# An antibody Fv against dynein light chain

The target was dynein light chain from Ochrophyta.

Target sequence: MAEESTSEEKEVSRKVCLHRVEVPVAIKDAAILAADAAMDKYSTEKDVATDLKRIFDVAYGGTWHCVVGANYGSSITHQTTSLLFFQLDQAHVLIFCSDTPSKC

Starting Fv, with heavy chain (HC) and light chain (LC) each numbered sequentially: VH: EVQLQQSGPELEKPGASVKISCKASGYISRKDVFNWVKQSNGKSLEWIGNIILILNTISYNQKFKGRATLTVDKSSSTAYMQLKSLTSEDSAVYYCARLILGLDDRFYWGQGTTLTVSS VL: DIQMTQSPASLSASVGETVTITCRASKNINDYLAWYQQKQGKSPQLLVYNADDLAEGVPSRFSGSGSGTQFSLKINSLQPEDFGSYYCQHGYGGSLTFGGGTKLEIK

Structure prediction before any mutation:
């Protein structure tokens, strides 16, 4: 993260590839920005995933889950309109809700 | 160190409006959530509303919807709560509270602003 | 909406005793529960966040526990400065919900 101005919000610096977008656009945009920022701040995929999960749980309600990694398979069941799968550079980010979100 | 500094006490008449400020230390980021809370008679805490910056949303407790307006000025690192159509039941201490979302949630309270509404 | 039921509403104890305050959520809130201390005339001060994580500078005689719907704040070896009001709070789902508070008084 840039040290001289840690309070400045920045554009997404990583290359974004969308794979599955089954959330409203506002949630997709927020997730991408939050993921890019988390990857700047944290060095492990676990901490990035935890940061994102907590943001989604608190902001949207329900029970959210997040998986971050370079390569993995997944088979999950999720609530309607609560799945997001995208890539930032080499990192694949899967976010989904197993319970109904209160805000979306 | 002072994390949130609120504006001073307010004395108003019924029907007036008030705007309370809450200056945050440091910069405001998209992980910030600013909440406003009313405390009557030093007892119950009642949520007024919040601004969630990562969502760019403002939400209100139904009791205050239409009367309360929440804003954030990032350039001054200041959150505001305006309350209009005041009644004596609005006499209370009003707090801003800053939640920084993420791995370790951090939650800070301002010192409170006393509002007295009397004829 | 989530309801937070805090008990007891008031509690009298002597210095050196151990006390426990409980908070129950009307539905699962995982570990997204905080505990606050409020001394008369002051703003609430964070004691515990994420159910069991002590805030910076909080003495180790305070401990939080629980997850899901049942949560507790325990104060071991009560000190004179611990008297005041205590609140649980949940911010799950984009709004804040507070327990009704517990007034802890010296016996």
């Amino acid at each position: 993260m840039a040290e001289e101005s840690t309070s400045e919000e920045k554009e997404v610096s990583r290359k974004v590839c969308l794979h599955r977008v089954e959330v409203p656009v506002a949630i997709k945009d927020a997730a991408i920005l939050a993921a890019d920022a988390a990857m700047d701040k944290y060095s492990t995929e676990k901490d990035v995933a935890t940061d994102l999960k907590r943001i989604f749980d608190v902001a949207y309600g329900g029970t959210w889950h997040c998986v971050v990694g370079a390569n993995y398979g997944s088979s999950i069941t999720h609530q309607t309109t609560s799945l997001l799968f995208f890539q930032l550079d080499q990192a694949h980010v899967l976010i989904f809700c197993s319970d109904t979100p209160s805000k979306c | 160190e002072v994390q949130l500094q609120q504006s001073g006490p307010e004395l108003e008449k019924p029907g007036a409006s008030v705007k309370i400020s809450c200056k945050a230390s440091g910069y405001i980021s998209r992980k910030d959530v600013f909440n406003w809370v009313k405390q009557s008679n030093g007892k119950s805490l009642e949520w007024i509303g919040n601004i969630i910056l990562i969502l760019n949303t403002i939400s209100y407790n139904q009791k205050f919807k239409g009367r309360a307006t929440l804003t954030v000025d990032k350039s001054s690192s200041t959150a505001y709560m305006q309350l209009k159509s005041l009644t004596s039941e609005d006499s209370a201490v009003y707090y801003c509270a800053r939640l920084i979302l993420g791995l370790d949630d951090r939650f800070y309270w301002g010192q409170g602003t006393t509002l007295t509404v009397s004829s | 909406d989530i309801q937070m039921t805090q008990s007891p509403a008031s509690l009298s104890a002597s210095v050196g005793e151990t006390v426990t305050i409980t908070c129950r959520a009307s539905k699962n809130i995982n570990d997204y529960l905080a505990w606050y201390q409020q001394k008369q005339g002051k703003s609430p001060q964070l004691l515990v966040y994420n159910a069991d994580d002590l805030a910076e500078g909080v003495p180790s005689r305070f401990s939080g526990s629980g997850s899901g719907t049942q949560f507790s704040l325990k104060i071991n070896s009560l000190q004179p400065e611990d008297f005041g009001s205590y609140y649980c709070q949940h911010g799950y789902g984009g709004s804040l919900t507070f327990g009704g508070g517990t007034k802890l008084e010296i016996k």

All structures and binding effects described here were predicted by computation, and none was measured in the laboratory.

## LC CDR1 and CDR3

The first variant put glutamate in place of LC Asp31 and phenylalanine in place of LC Tyr92, and was predicted to be neutral. Asp31 had only grazed target Arg54, and glutamate made no lasting contact. Tyr92 had lain against target Asp57, Gly61 and Gly62, hydrogen-bonding to the Gly62 backbone, whereas phenylalanine, lacking the hydroxyl, rested on Val58. LC Gly94 also lost its backbone hydrogen bond to Val58. The starting design remained the baseline.

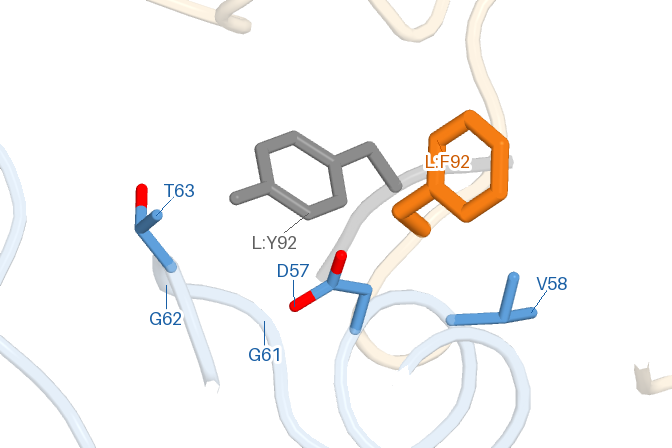
Phenylalanine in place of LC Tyr92 near target Asp57, Val58 and Gly62, with the old side chain gray, the new one orange and target residues blue. Here and below, any dashes link polar atoms that lie close in one sampled model; the text goes by what most predictions agree on, which may be fewer bonds.

Aspartate in place of LC Asn30 left predicted binding about the same and was not kept. The asparagine had brushed target Asp57 and Thr63. Aspartate brought a like charge close to Asp57, apparently at little cost in this peripheral position.

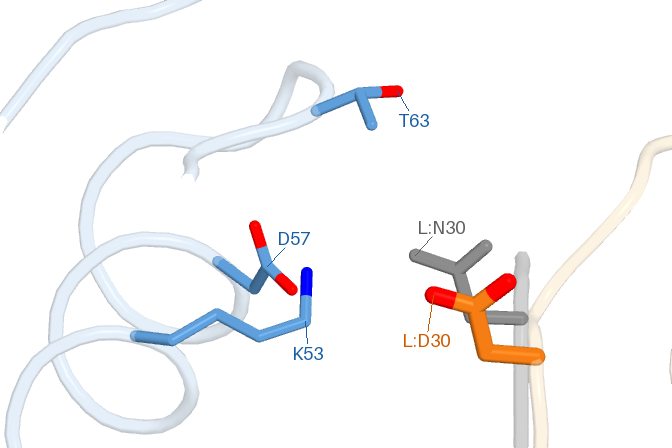
Aspartate in place of LC Asn30, with target Lys53, Asp57 and Thr63.

With leucine in place of LC Gly93 and threonine in place of LC Gly94, the Fv was a far poorer predicted binder. Both glycines had hydrogen-bonded, backbone to backbone, with target Val58, and the variant could not be placed reliably. Such a close approach may leave little room for branched side chains, though either substitution could have been responsible.

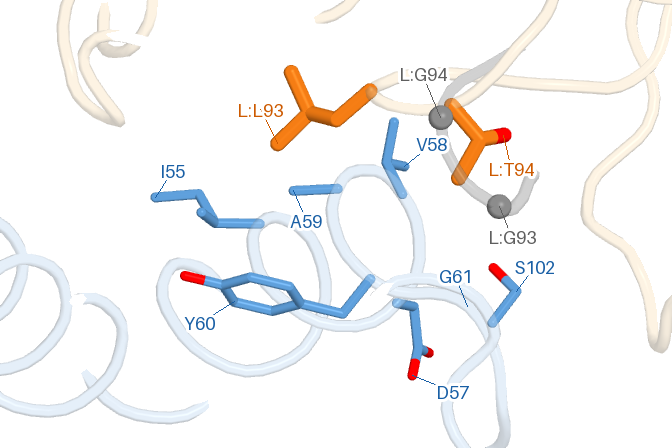
Leucine and threonine in place of LC Gly93 and Gly94, laid onto the earlier pose near target Asp57, Val58 and Ala59.

Alanine in place of LC Gly94 alone made no appreciable difference to the modelled interaction. The backbone bond gave way to glancing contacts with target Val58, Ala59 and Lys103, so a methyl group seemed tolerable. The baseline kept glycine.

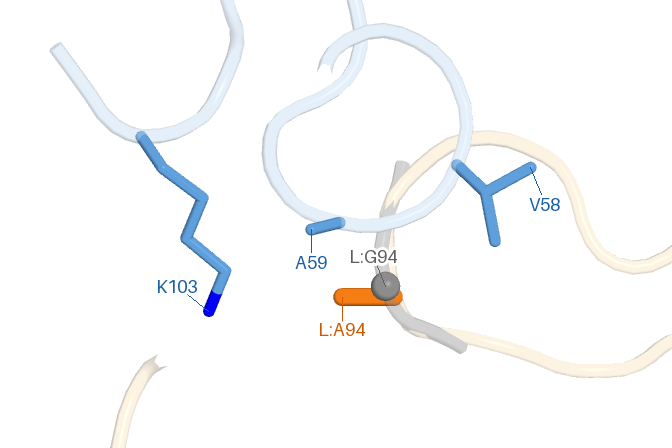
Alanine in place of LC Gly94, with target Val58, Ala59 and Lys103.

## The helical face around target Arg54

Phenylalanine in place of HC Leu103, together with asparagine in place of LC Tyr32, was predicted to impair binding severely. Leu103, in CDR3, had nestled against target Tyr42, Asp47 and Thr50, its backbone bonded to Asp51. Tyr32, in CDR1, had covered Arg54, Asp57 and Val58 and hydrogen-bonded to Asp57. No dependable pose emerged, and crowding by the new ring could not be separated from loss of the old one.

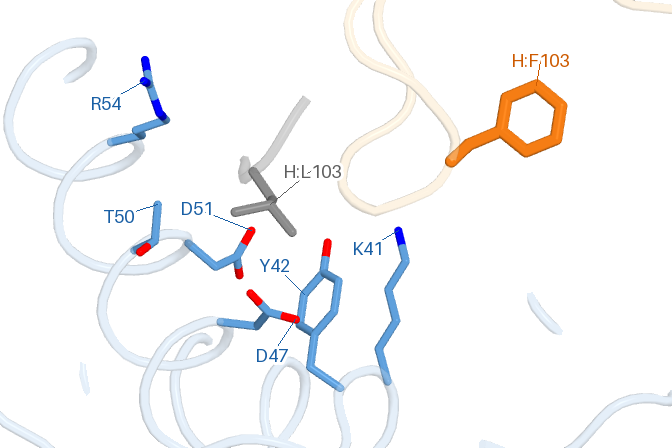
Phenylalanine in place of HC Leu103, laid onto the earlier pose beside target Tyr42, Asp47, Thr50 and Asp51.

Serine in place of LC Tyr32 and glutamine in place of LC Tyr92 made the modelled interaction much weaker, leaving the pose uncertain. Both tyrosines had pressed against target Asp57. Smaller polar side chains can form hydrogen bonds, but presumably could not replace the broad surface of the rings.

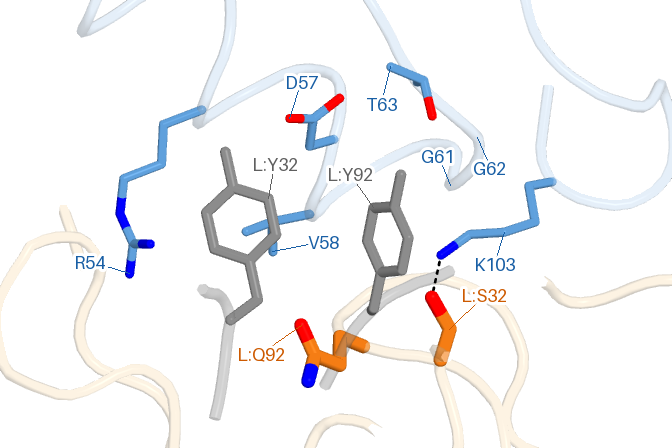
Serine and glutamine in place of LC Tyr32 and Tyr92, with target Arg54, Asp57, Val58 and Gly62.

A variant with asparagine in place of both HC Arg30 and LC Tyr32 was predicted to bind worse. HC position 30 merely traded light contact with target Lys10 and Leu33 for light contact with Ala37. LC Asn32 held no stable contact, the pose shifted, and LC Tyr92 came away from target Asp57. The missing ring was the likelier cause, although it was not isolated here.

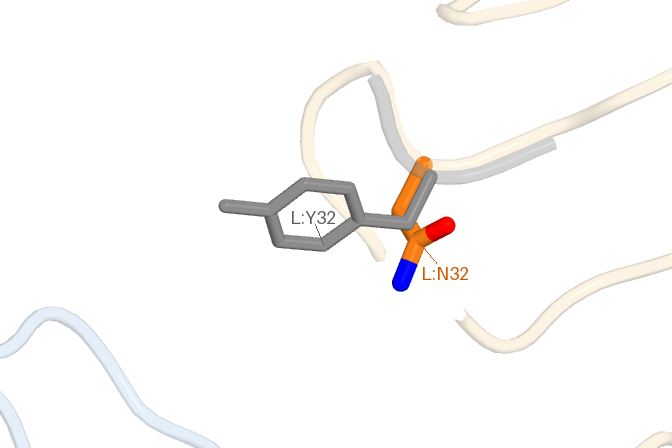
Asparagine in place of LC Tyr32, with the old binder laid onto the new pose and no target residue near enough to draw.

## Across the HC and LC loops

Lysine in place of HC Ile54 with asparagine in place of HC Leu55 was predicted to be strongly deleterious. In CDR2, Ile54 had sat against target Ala34 and Ile55, and Leu55 against Ala59 and Tyr60. The variant found no convincing pose, plausibly because this nonpolar helical surface offered charged and polar groups little to replace their bound water.

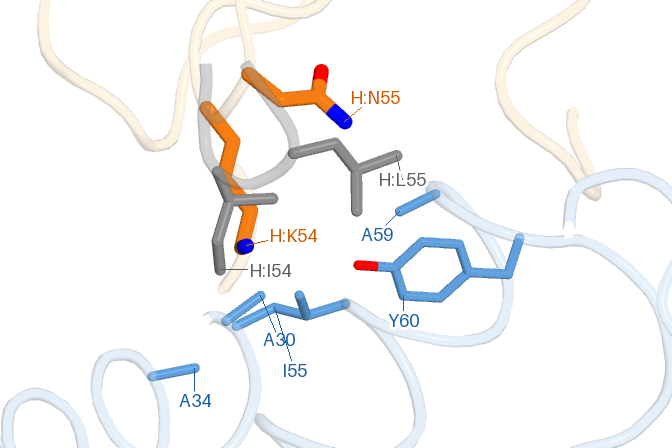
Lysine and asparagine in place of HC Ile54 and Leu55, with target Ala34, Ile55, Ala59 and Tyr60.

Leucine in place of LC Tyr92 had essentially no effect on predicted binding and was not adopted. It only skimmed target Asp57, Val58 and Gly62, giving up the tyrosine's close packing and hydrogen bond. As with phenylalanine, those contacts appeared dispensable.

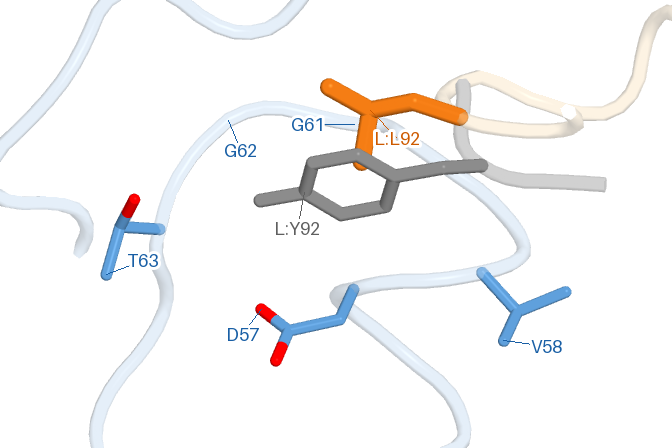
Leucine in place of LC Tyr92, with target Asp57, Val58, Gly61 and Gly62.

Glycine in place of HC Ser29, in CDR1, was predicted to be neutral. Neither residue engaged the target consistently. The LC Gly94 backbone bond to target Val58 disappeared without evident penalty, and the baseline stood.

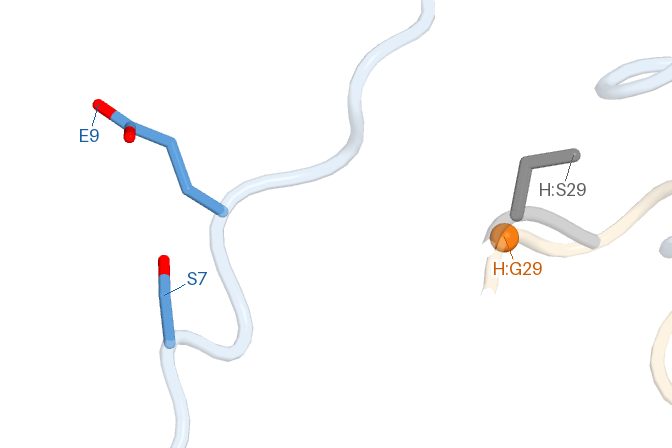
Glycine in place of HC Ser29, with target Ser7 and Glu9.

Asparagine in place of HC Gly102, combined with aspartate in place of LC Tyr32, gave a much poorer predicted binder with no trustworthy pose. Gly102 had lightly touched target Asp51, Arg54 and Ile55, so a side chain there may have been crowded. Aspartate removed the ring and may also have repelled target Asp57, but the two substitutions could not be disentangled.

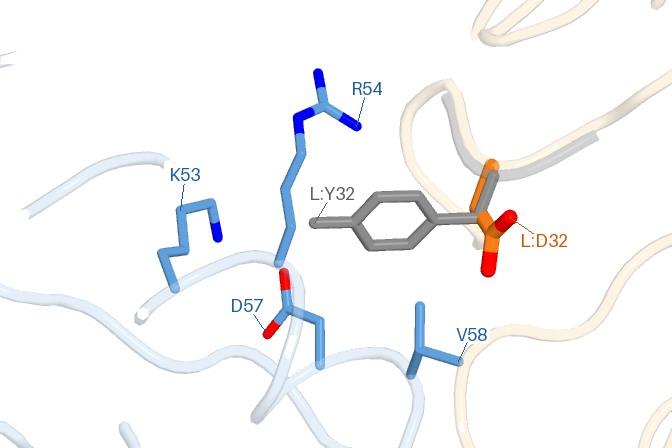
Aspartate in place of LC Tyr32, laid onto the earlier pose near target Arg54, Asp57 and Val58.

## The CDR3 loops

With isoleucine in place of HC Leu103 and phenylalanine in place of LC Gly91, the modelled interaction got stronger. Isoleucine preserved leucine's contacts and backbone bond and added packing against target Asp51. Phenylalanine settled against Val58, which glycine had scarcely reached. HC Ile54 also gained packing with target Ala30, and LC Gly93 a backbone bond to Asp57. A snugger fit probably helped, though neither substitution was tested alone. Both entered the baseline.

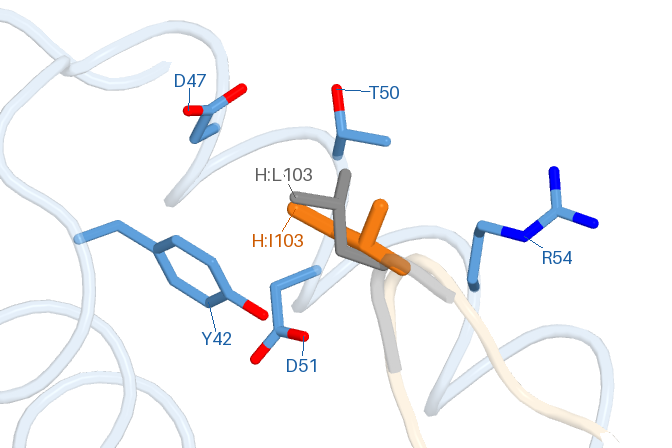
Isoleucine in place of HC Leu103, with target Tyr42, Asp47, Thr50 and Asp51.

Proline in place of the new HC Ile103 was predicted to impair binding. The packing and the bond to target Asp51 vanished, leaving a faint contact with Lys41. Proline has no backbone NH to donate and restricts loop shape, either of which could explain the loss. Isoleucine stayed.

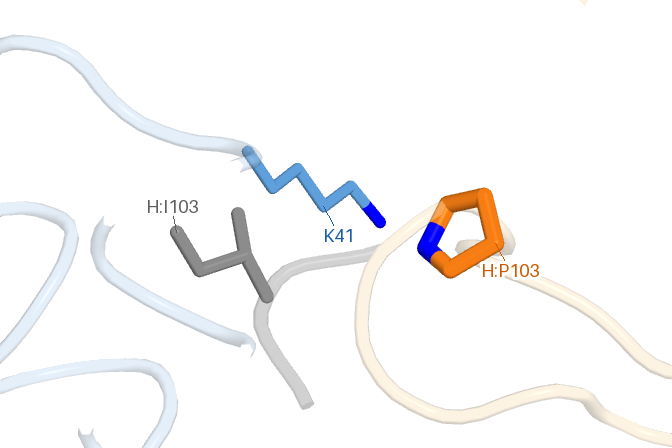
Proline in place of HC Ile103 near target Lys41, with the old binder laid onto the new pose.

## The CDR2 loops

Isoleucine in place of HC Leu55 was predicted to be beneficial and was carried forward. Both isomers lay against target Ala59 and Tyr60, so the contacts did not explain the gain. Branching nearer the backbone may simply have fitted better.

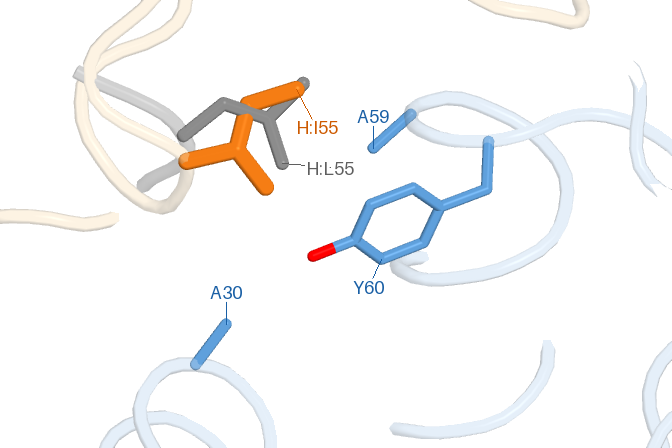
Isoleucine in place of HC Leu55, with target Ala30, Ala59 and Tyr60.

Phenylalanine in place of LC Asn50 left the modelled interaction about as strong as before. A hydrogen bond to target Arg54 became a packing contact. HC Asp105 lost its salt bridge to Arg54, while HC Asp104 gained one to target Lys41 and a hydrogen bond to Tyr42. These exchanges seemingly cancelled, and asparagine was retained.

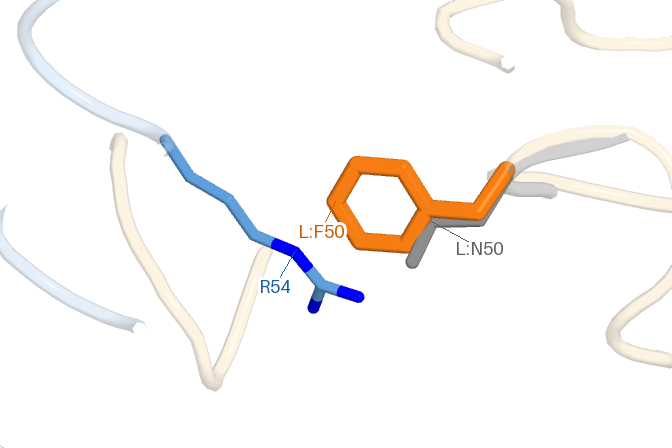
Phenylalanine in place of LC Asn50, with target Arg54.

Leucine in place of HC Ile54 produced a better predicted binder, which became the baseline. By this stage the isoleucine was only brushing target Ala30, Ala34 and Ile55, whereas leucine sat firmly against Ala30. HC Lys31 also no longer lay close to the like-charged target Lys41. Either change may have contributed.

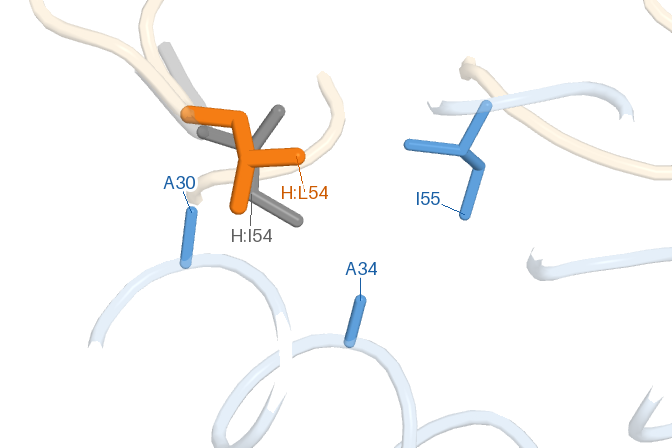
Leucine in place of HC Ile54, with target Ala30, Ala34 and Ile55.

## The LC around target Val58

Serine in place of LC Tyr32, this time alone, was predicted to bind worse and was dropped. Serine maintained none of the tyrosine's contacts with target Arg54, Asp57 and Val58, and the salt bridge from HC Asp105 to Arg54 was lost too. This isolated the tyrosine's contribution and suggested that its ring also helped position Arg54.

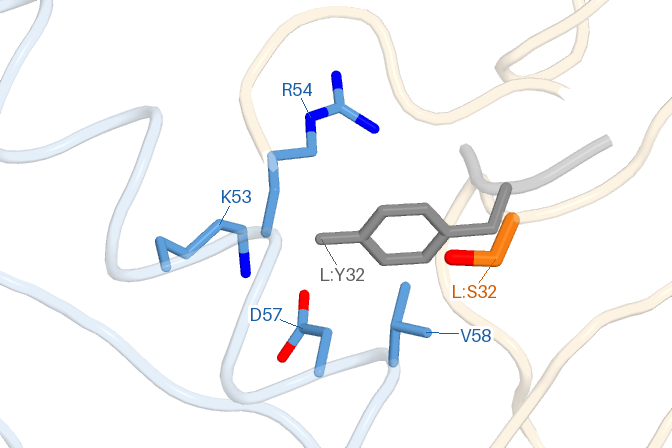
Serine in place of LC Tyr32, with target Lys53, Arg54, Asp57 and Val58.

Alanine in place of LC Gly94, now on the updated baseline, was again predicted to be neutral. Here the backbone bond to target Val58 survived, so the outcome was similar with or without it. Glycine remained.

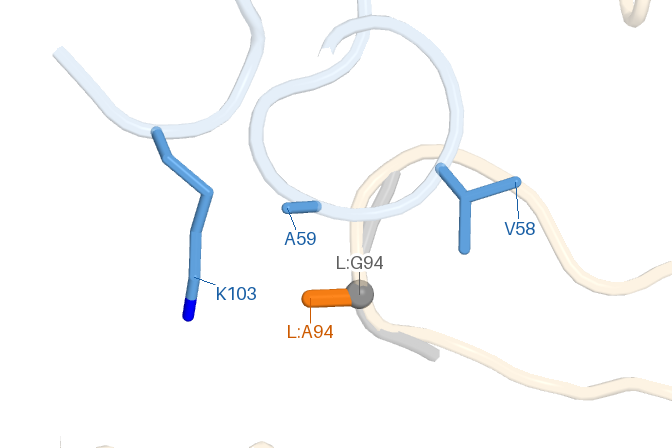
Alanine in place of LC Gly94, with target Val58, Ala59 and Lys103.

## The interface as a whole

The best design carried HC Leu54, Ile55 and Ile103 and LC Phe91. It was predicted to bind far better than the starting Fv, with a confidently modelled interface.

Final sequence: VH: EVQLQQSGPELEKPGASVKISCKASGYISRKDVFNWVKQSNGKSLEWIGNIILLINTISYNQKFKGRATLTVDKSSSTAYMQLKSLTSEDSAVYYCARLILGIDDRFYWGQGTTLTVSS VL: DIQMTQSPASLSASVGETVTITCRASKNINDYLAWYQQKQGKSPQLLVYNADDLAEGVPSRFSGSGSGTQFSLKINSLQPEDFGSYYCQHFYGGSLTFGGGTKLEIK

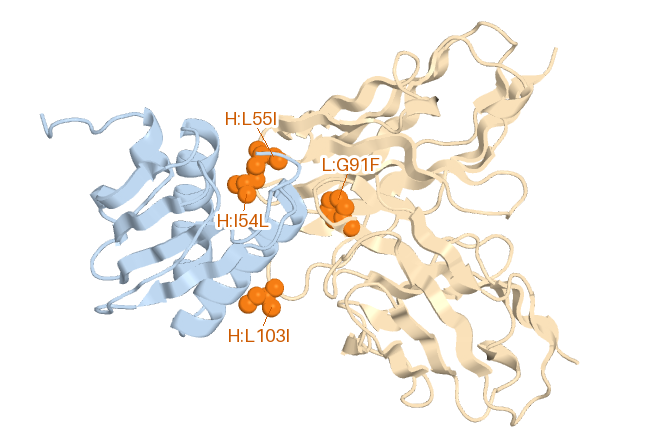
The final complex, with the target pale blue, the binder pale orange and side chains that differ from the start as orange spheres.

The predictions favored close, largely nonpolar coverage of the target's helices. LC Tyr32 supplied a ring over target Arg54, Asp57 and Val58 and a hydrogen bond to Asp57. HC position 103 suited a branched aliphatic residue against target Tyr42, Asp47 and Thr50, with its backbone free to bond to Asp51. HC CDR2 did best with leucine at 54 against target Ala30 and isoleucine at 55 against Tyr60.

Target Val58 was enclosed by HC Leu101 and LC Phe91 and bonded to the backbones of LC Gly93 and Gly94. Around this core, HC Lys31 formed a salt bridge with target Asp51, and HC Asp105 and LC Asp31 did so with Arg54, while HC Ser59 hydrogen-bonded to target Lys103. LC positions 30, 50 and 92 tolerated some change without predicted gain.

The predictions argued against small polar residues at LC 32, proline at HC 103, a charged and polar pair at HC 54 and 55, and branched side chains at LC 93 and 94 together.